# Point mutations in a nanobody designed against a DUF2493 domain-containing protein

Target, a DUF2493 domain-containing protein or one domain of it: MRVLICAGRYYADSRLCRRVLEAFQRLHEVRVVIHGGSQFLGAHIEDWARETGAHIVRYPPNWQLHGKHAERLRNSFMLADSRPDIVLALPGGEDTEELLAQARVRGIQTLSVDAQ

Starting nanobody (VHH): QWQLVESGGGLVQAGGSLRLSCTASGFTFSILPMGWYRQTAGNEREWVAFINNAGTTAYADSVKGRFTISRDNAKNTVYLQMNSLKPEDTAVYYCAAAGGTPRYRPHWGQGTPVTVSS

A model of the two together, with the target as the first chain:
């Protein structure tokens, strides 16, 4: 299974992120982890992927080239290029809504984690 | 022998509610992640909700705000409370429990049909 992990721009709870990934892995084999290079969680996501033997694919925005469009263009390219089986959204509210909307249009299932 | 038995499915009018149950027998499921899935004819099984042993939940975008997954570890039971049902929620609903090793081979129930009429 190819899993795209996303979160709000300011979301930094690495313990919740790890617990969710571990629970998800116990239900389905995760072979590829895809992420957008989150400043706060990116390294933790990659550490988890290495610990479990999953492949890592990272899609950072190009702010210098695309300015205010960087994240939207990255999201479009990331979904098309990486072809995830599922998008797993950690808490992020509006920060992740554009990615989730694009995933839905492409027929990619999305799951949203509650912050509880 | 591990068994998962779903119950609570049936016919309901749009806007109505149902509560699905999935009871595990055999070993204790209190430490296992559990999930609900659904399938319509000719389509792949899709994720509806999951819950881990610590009570962390996640929901498909299409059901968030309408469905609630919960668990009662004393009864080895996971629930799916389905509110504000729509015709597009019509499917066979399956529960799944995480397996031992390998943990990516979940145990499945036989499913409970849900039909939502307009």
């Amino acid at each position: 299974m190819r899993v795209l992990i996303c979160a709000g721009r300011y979301y930094a709870d690495s313990r919740l992120c790890r617990r969710v990934l571990e629970a998800f892995q116990r239900l389905h084999e995760v072979r590829v982890v895809i992420h957008g290079g989150s400043q706060f969680l990116g390294a933790h996501i990659e550490d988890w992927a290495r610990e479990t033997g999953a492949h890592i694919v990272r899609y950072p925005p190009n702010w210098q080239l695309h300015g205010k469009h960087a994240e939207r263009l990255r999201n479009s390219f990331m979904l098309a290029d990486s072809r995830p089986d599922i998008v797993l959204a950690l808490p992020g509210g509006e920060d992740t809504e554009e990615l989730l909307a694009q995933a839905r249009v492409r027929g990619i299932q999305t799951l949203s984690v509650d912050a509880q | 022998q591990w068994q998962l038995v779903e119950s609570g499915g049936g016919l309901v009018q749009a806007g109505g509610s149902l509560r699905l149950s999935c009871t595990a027998s055999g070993f204790t499921f209190s430490i296992l992640p559990m999930g609900w899935y659904r399938q319509t004819a000719g389509n792949e099984r899709e994720w509806v909700a999951f819950i881990n042993n610590a009570g962390t939940t996640a929901y498909a975008d299409s059901v968030k705000g309408r469905f609630t997954i919960s668990r009662d570890n004393a009864k080895n039971t996971v629930y799916l409370q389905m509110n504000s049902l729509k015709p597009e929620d019509t499917a066979v609903y399956y529960c799944a429990a995480a397996g031992g090793t390998p943990r990516y081979r979940p145990h499945w129930g036989q499913g409970t049909p849900v039909t939502v009429s307009s």

Residues are numbered sequentially along each chain, without an antibody numbering scheme. All structures and binding effects described here are computed predictions, and none is an experimental result.

The site combines a target helix, spanning Leu16 to Leu27, with a strand and its flanking loops, from Gln109 to Gln116. The nanobody's Pro33 (CDR1) and Ala98 (CDR3) rest on the helix, while Thr57 and Tyr59 (CDR2) form backbone hydrogen bonds with target Asp114 and Ser112. Framework Trp47 lies against target Met1, Phe24, His28, Ile86 and Leu111. Each round tests one nanobody mutation against the parent sequence, meaning the best design up to that point.

Round 1. A96M, in CDR3, ranks far worse than the parent sequence and is discarded. Ala96 only grazes target Leu27, and with methionine the nanobody cannot be placed reliably. The longer side chain may have too little room, although no dependable structure is available to show this.

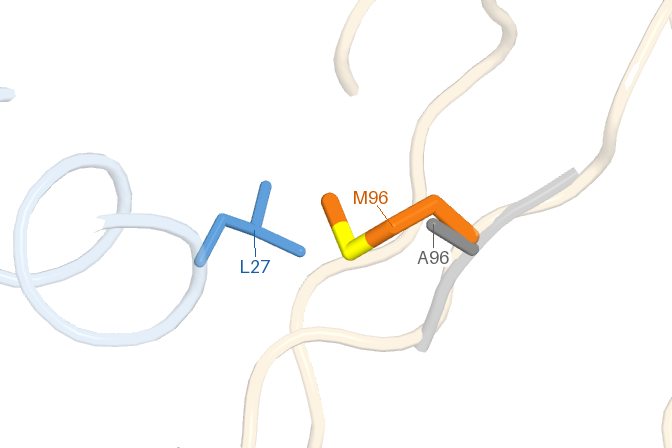
A96M overlaid on the parent's pose near target Leu27, with the old side chain in gray, the new one in orange and the target in blue. The close-ups each come from a single predicted structure, whose polar contacts are dashed; only those that persist from model to model count as bonds in the text.

Round 2. A98Y, also in CDR3, is strongly disfavored by the calculation and is dropped. Ala98 sits against target Arg26 and Leu27, whereas the tyrosine variant has no well-defined binding geometry. A methyl group probably allows a close approach to the helix that a bulky ring would obstruct.

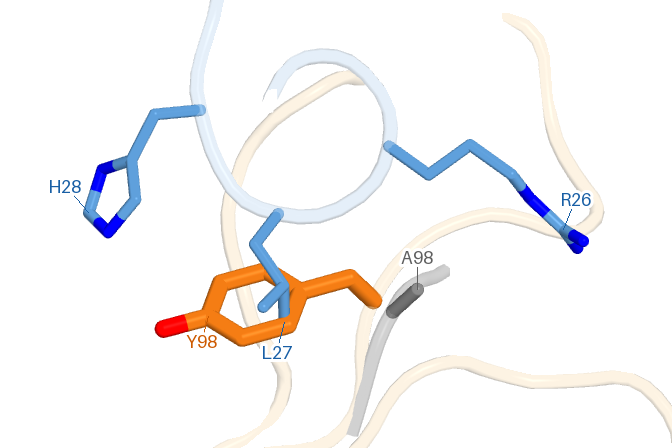
A98Y overlaid on the parent's pose, with target Arg26, Leu27 and His28.

Round 3. F50V, in CDR2, gives a large predicted loss, so phenylalanine stays. Phe50 lightly contacts target Val20, Ala23, Phe24 and Leu27, and the valine variant yields no trustworthy complex. Valine is also hydrophobic, but its short, branched side chain may not reach this nonpolar face of the helix.

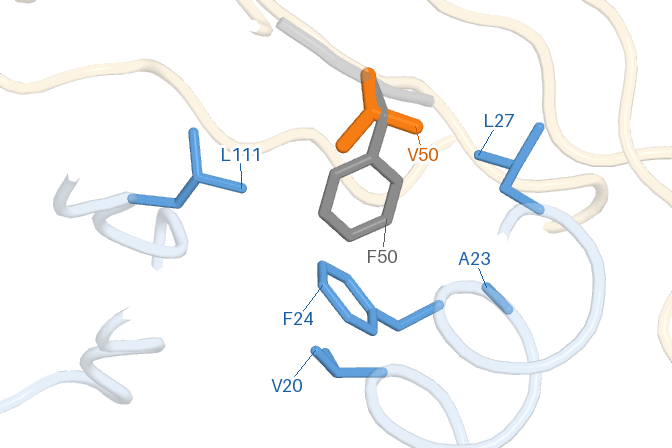
F50V overlaid on the parent's pose, with target Val20, Ala23, Phe24, Leu27 and Leu111.

Round 4. N53D, in CDR2, is predicted to strengthen binding and enters the parent sequence. Neither asparagine nor aspartate holds a persistent contact with the target, although nanobody Trp47 now also packs against target Gln109. The added negative charge might complement the arginines on the target helix, but no direct contact at this position explains the gain.

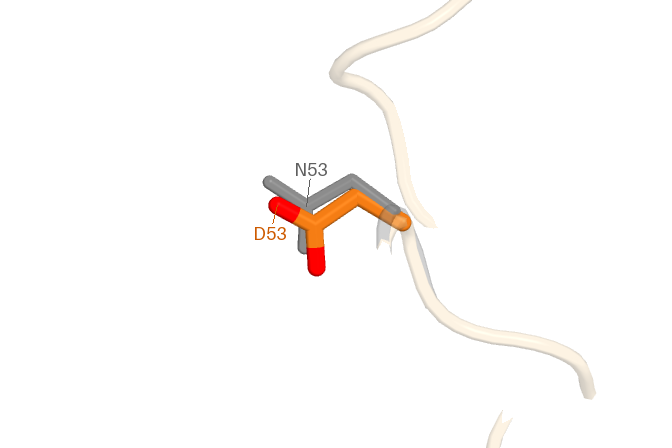
N53D, with no target residue close enough to be drawn.

Round 5. I31Q, in CDR1, ranks better and is carried forward with N53D. Both residues hydrogen-bond to target Arg26 through their backbone, so the contacts do not account for the difference. One possibility is that a polar amide suits this position better than a hydrophobic side chain with no target surface to cover it.

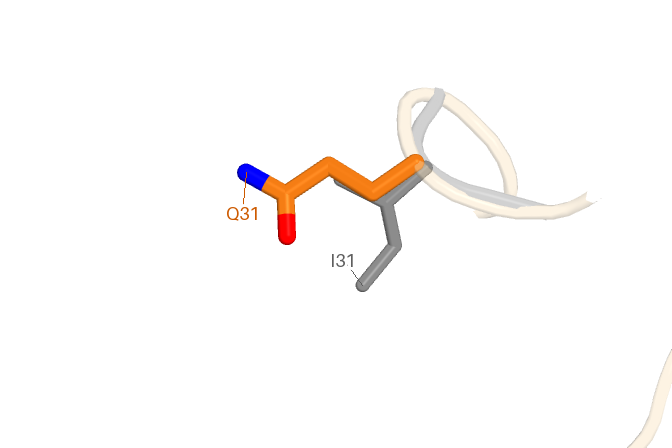
I31Q, with no target residue within drawing range.

Round 6. T56A, in CDR2, is predicted to weaken binding and is not kept. Thr56 packs against target Leu16, which alanine only brushes. Nanobody Phe50 gains contact with target Val20, but this apparently does not make up for the poorer coverage of the leucine.

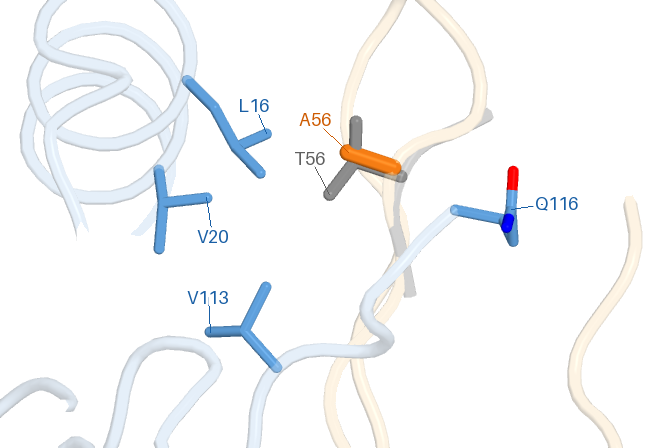
T56A with target Leu16, Val20, Val113 and Gln116.

Round 7. A58L, in CDR2, is disfavored by the calculation, and alanine is retained. Ala58 rests on target Val113, while leucine also reaches Val20, Leu111 and Ser112, and nanobody Phe50 gains packing on target Phe24. In exchange, the nanobody loses the contact between Thr56 and target Leu16, a hydrogen bond from Thr57 to target Asp114, and the backbone hydrogen bond from Gly99 to target Arg26. The larger side chain seems to act as a wedge, adding local packing at the expense of the wider fit.

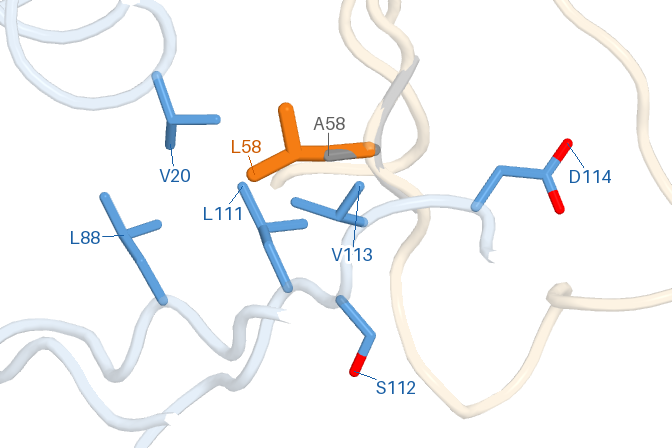
A58L with target Val20, Leu88, Leu111, Ser112, Val113 and Asp114.

Round 8. P33E, in CDR1, ranks far worse and is rejected. Pro33 lies across target Ala23, Arg26 and Leu27. Glutamate keeps the Ala23 contact and forms a salt bridge with Arg26, but gives up Leu27, and the backbones of nanobody Gln31 and Gly99 lose their hydrogen bonds to Arg26. New packing of nanobody Asp61 on target Thr110 and Tyr104 on target Glu29 does not compensate. The compact, rigid proline ring probably both covers the helix and holds the loop in shape, which a salt bridge cannot replace.

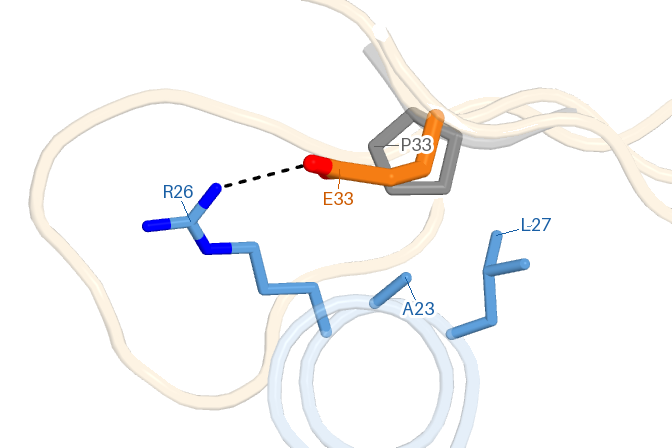
P33E with target Ala23, Arg26 and Leu27.

Round 9. N52T, in CDR2, gives a predicted gain and joins N53D and I31Q in the parent sequence. Asn52 makes only glancing contact with target Arg19 and Ala23, whereas threonine packs against Ala23. Nanobody Phe50 and Tyr104 also gain packing, on target Phe24 and Glu29 respectively. The threonine methyl group plausibly matches the small nonpolar alanine better than an amide does.

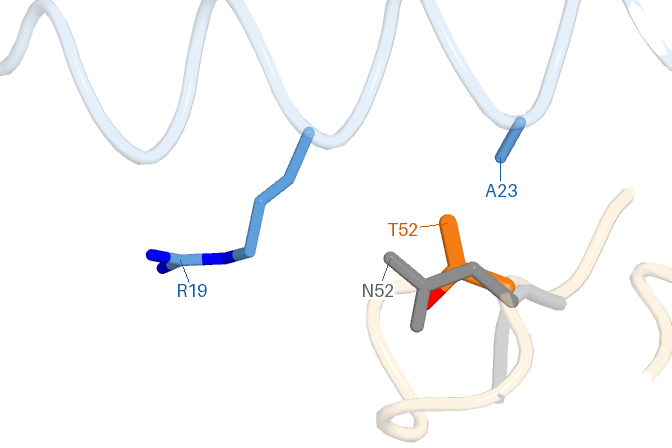
N52T with target Arg19 and Ala23.

Round 10. Y104L, in CDR3, ranks about level with the parent sequence and is not adopted. Tyr104 lies against target Gln25 and Glu29, while leucine makes no lasting contact. Packing on these polar residues therefore appears to contribute little.

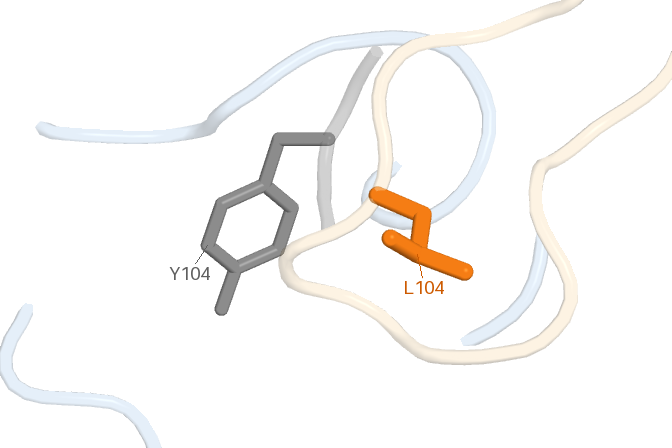
Y104L with the parent nanobody overlaid on the variant's pose and no target residue near enough to be drawn.

Round 11. G100S, in CDR3, leaves predicted binding essentially unchanged, so glycine remains. Gly100 has no stable contact with the target, and serine just reaches target Arg26. A small polar side chain seems to fit here without forming a useful interaction.

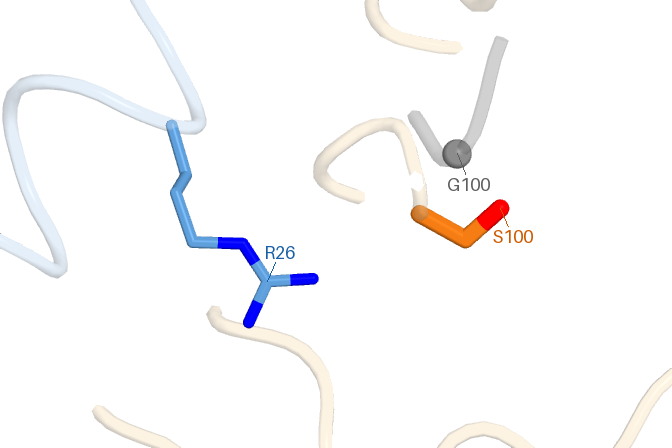
G100S with target Arg26.

Round 12. M34Y, in CDR1, is neither favored nor disfavored by the calculation and is set aside. Methionine and tyrosine both make marginal contact with target Leu27, so the ring adds no evident packing. Nanobody Lys64 loses its contact with target Ser112, at no apparent net cost.

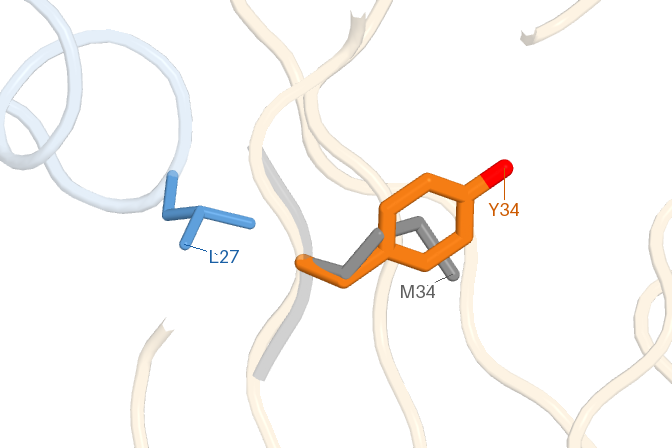
M34Y with target Leu27.

Round 13. Y59K, in CDR2, brings no clear predicted gain or loss, and the parent sequence stands. The backbone hydrogen bond with target Ser112 persists, while a salt bridge to target Asp114 replaces the ring's packing on that residue. Nanobody Trp47 gains contact with target Leu27, and Lys64 comes away from target Ser112. The backbone pairing, which either residue can supply, may matter more than the way the side chain meets Asp114.

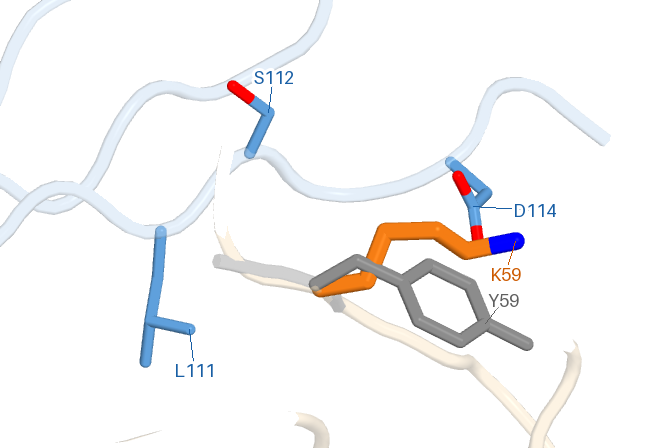
Y59K with target Leu111, Ser112 and Asp114.

Round 14. F50Y, in CDR2, is predicted to weaken binding and is discarded. In the current parent sequence, Phe50 packs against target Ala23, Phe24 and Leu27. Tyrosine exchanges Ala23 for Leu111 and hydrogen-bonds to the backbone of target Val20. Burying a hydroxyl group in this nonpolar patch probably costs more than the new bond returns.

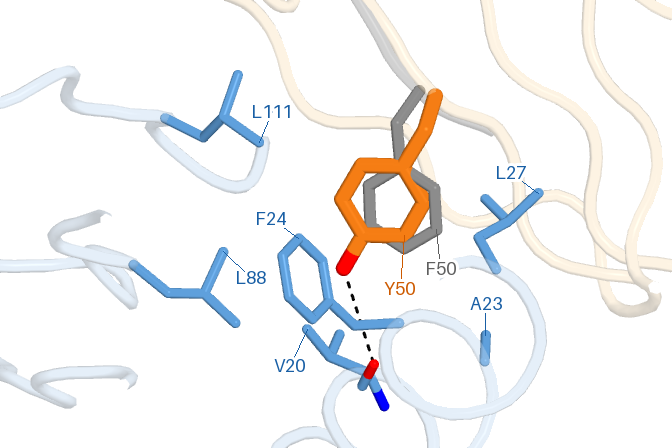
F50Y with target Val20, Ala23, Phe24, Leu27, Leu88 and Leu111.

Round 15. T56N, in CDR2, ranks about the same, and threonine is kept. Thr56 at this stage packs against target Leu16 and Gln116 and hydrogen-bonds to the latter, while asparagine retains only the Leu16 contact. Together with the predicted loss for alanine, this suggests that reaching Leu16 matters more than engaging Gln116.

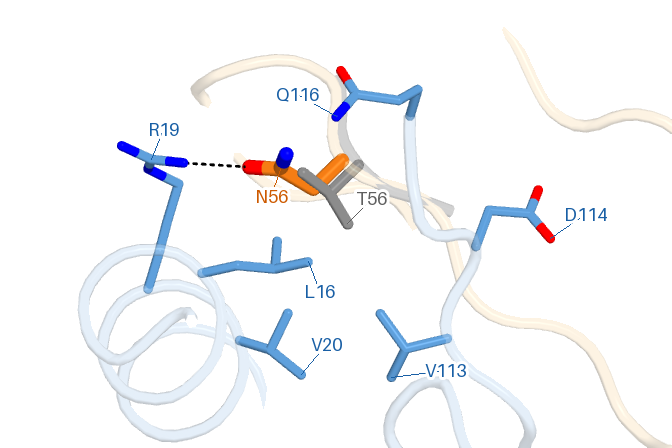
T56N with target Leu16, Arg19, Val20, Val113, Asp114 and Gln116.

Round 16. F50G, in CDR2, produces a large predicted loss and is dropped. Without the ring that covers target Ala23, Phe24 and Leu27, no reliable placement of the nanobody emerges. As with valine, the likely cause is an unfilled space against the hydrophobic face of the helix.

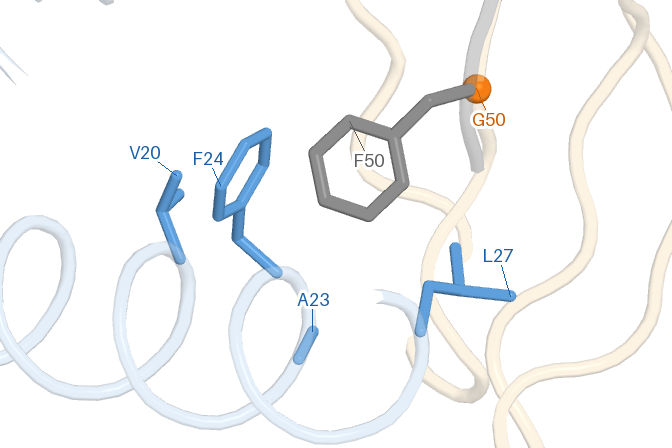
F50G overlaid on the parent's pose, with target Val20, Ala23, Phe24 and Leu27.

Round 17. F50M, in CDR2, is roughly neutral in the calculation and does not replace the parent sequence. Methionine keeps the packing on target Phe24 and Leu27, though not on Ala23, while nanobody Trp47 gains contact with target Leu27 and Ala58 with target Leu111. Taken with valine, glycine and tyrosine, this suggests that position 50 needs a large nonpolar side chain, which need not be aromatic.

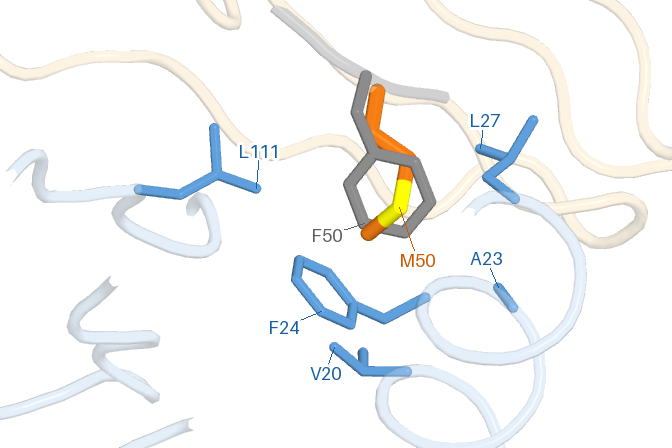
F50M with target Val20, Ala23, Phe24, Leu27 and Leu111.

The best design overall carries I31Q, N52T and N53D. It ranks far better than the starting nanobody, and its interface is predicted with confidence.

Final nanobody: QWQLVESGGGLVQAGGSLRLSCTASGFTFSQLPMGWYRQTAGNEREWVAFITDAGTTAYADSVKGRFTISRDNAKNTVYLQMNSLKPEDTAVYYCAAAGGTPRYRPHWGQGTPVTVSS

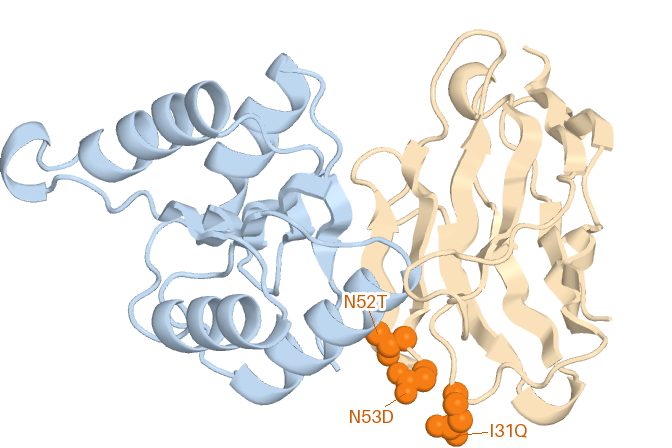
The final complex, with the target in pale blue, the nanobody in pale orange and the side chains that differ from the start as orange spheres.

Against the target helix, the predictions favor a closely fitted nonpolar surface: phenylalanine or methionine at nanobody position 50, proline at 33, threonine at 52, and small side chains such as alanine at 96 and 98. Position 56 appears to need enough length to reach target Leu16, as threonine and asparagine have. Gln31 and Asp53 are also preferred, although neither side chain has a steady partner on the target.

Along the target strand, the modelled interface uses backbone hydrogen bonds from nanobody positions 57 and 59, with a small residue favored at 58 and either tyrosine or lysine accepted at 59. In the framework, Trp47 covers a hydrophobic patch, Tyr37 hydrogen-bonds to target His28 and Asp61 forms a salt bridge with target Arg104, although no round tests these positions. Positions 34, 100 and 104 tolerate the mutations tried.

The predictions disfavor added bulk at nanobody positions 58, 96 and 98, a short or hydroxyl-bearing side chain at 50, alanine at 56 and glutamate at 33. They also suggest that a new hydrogen bond or salt bridge is a poor trade when it disturbs the nonpolar packing on the helix.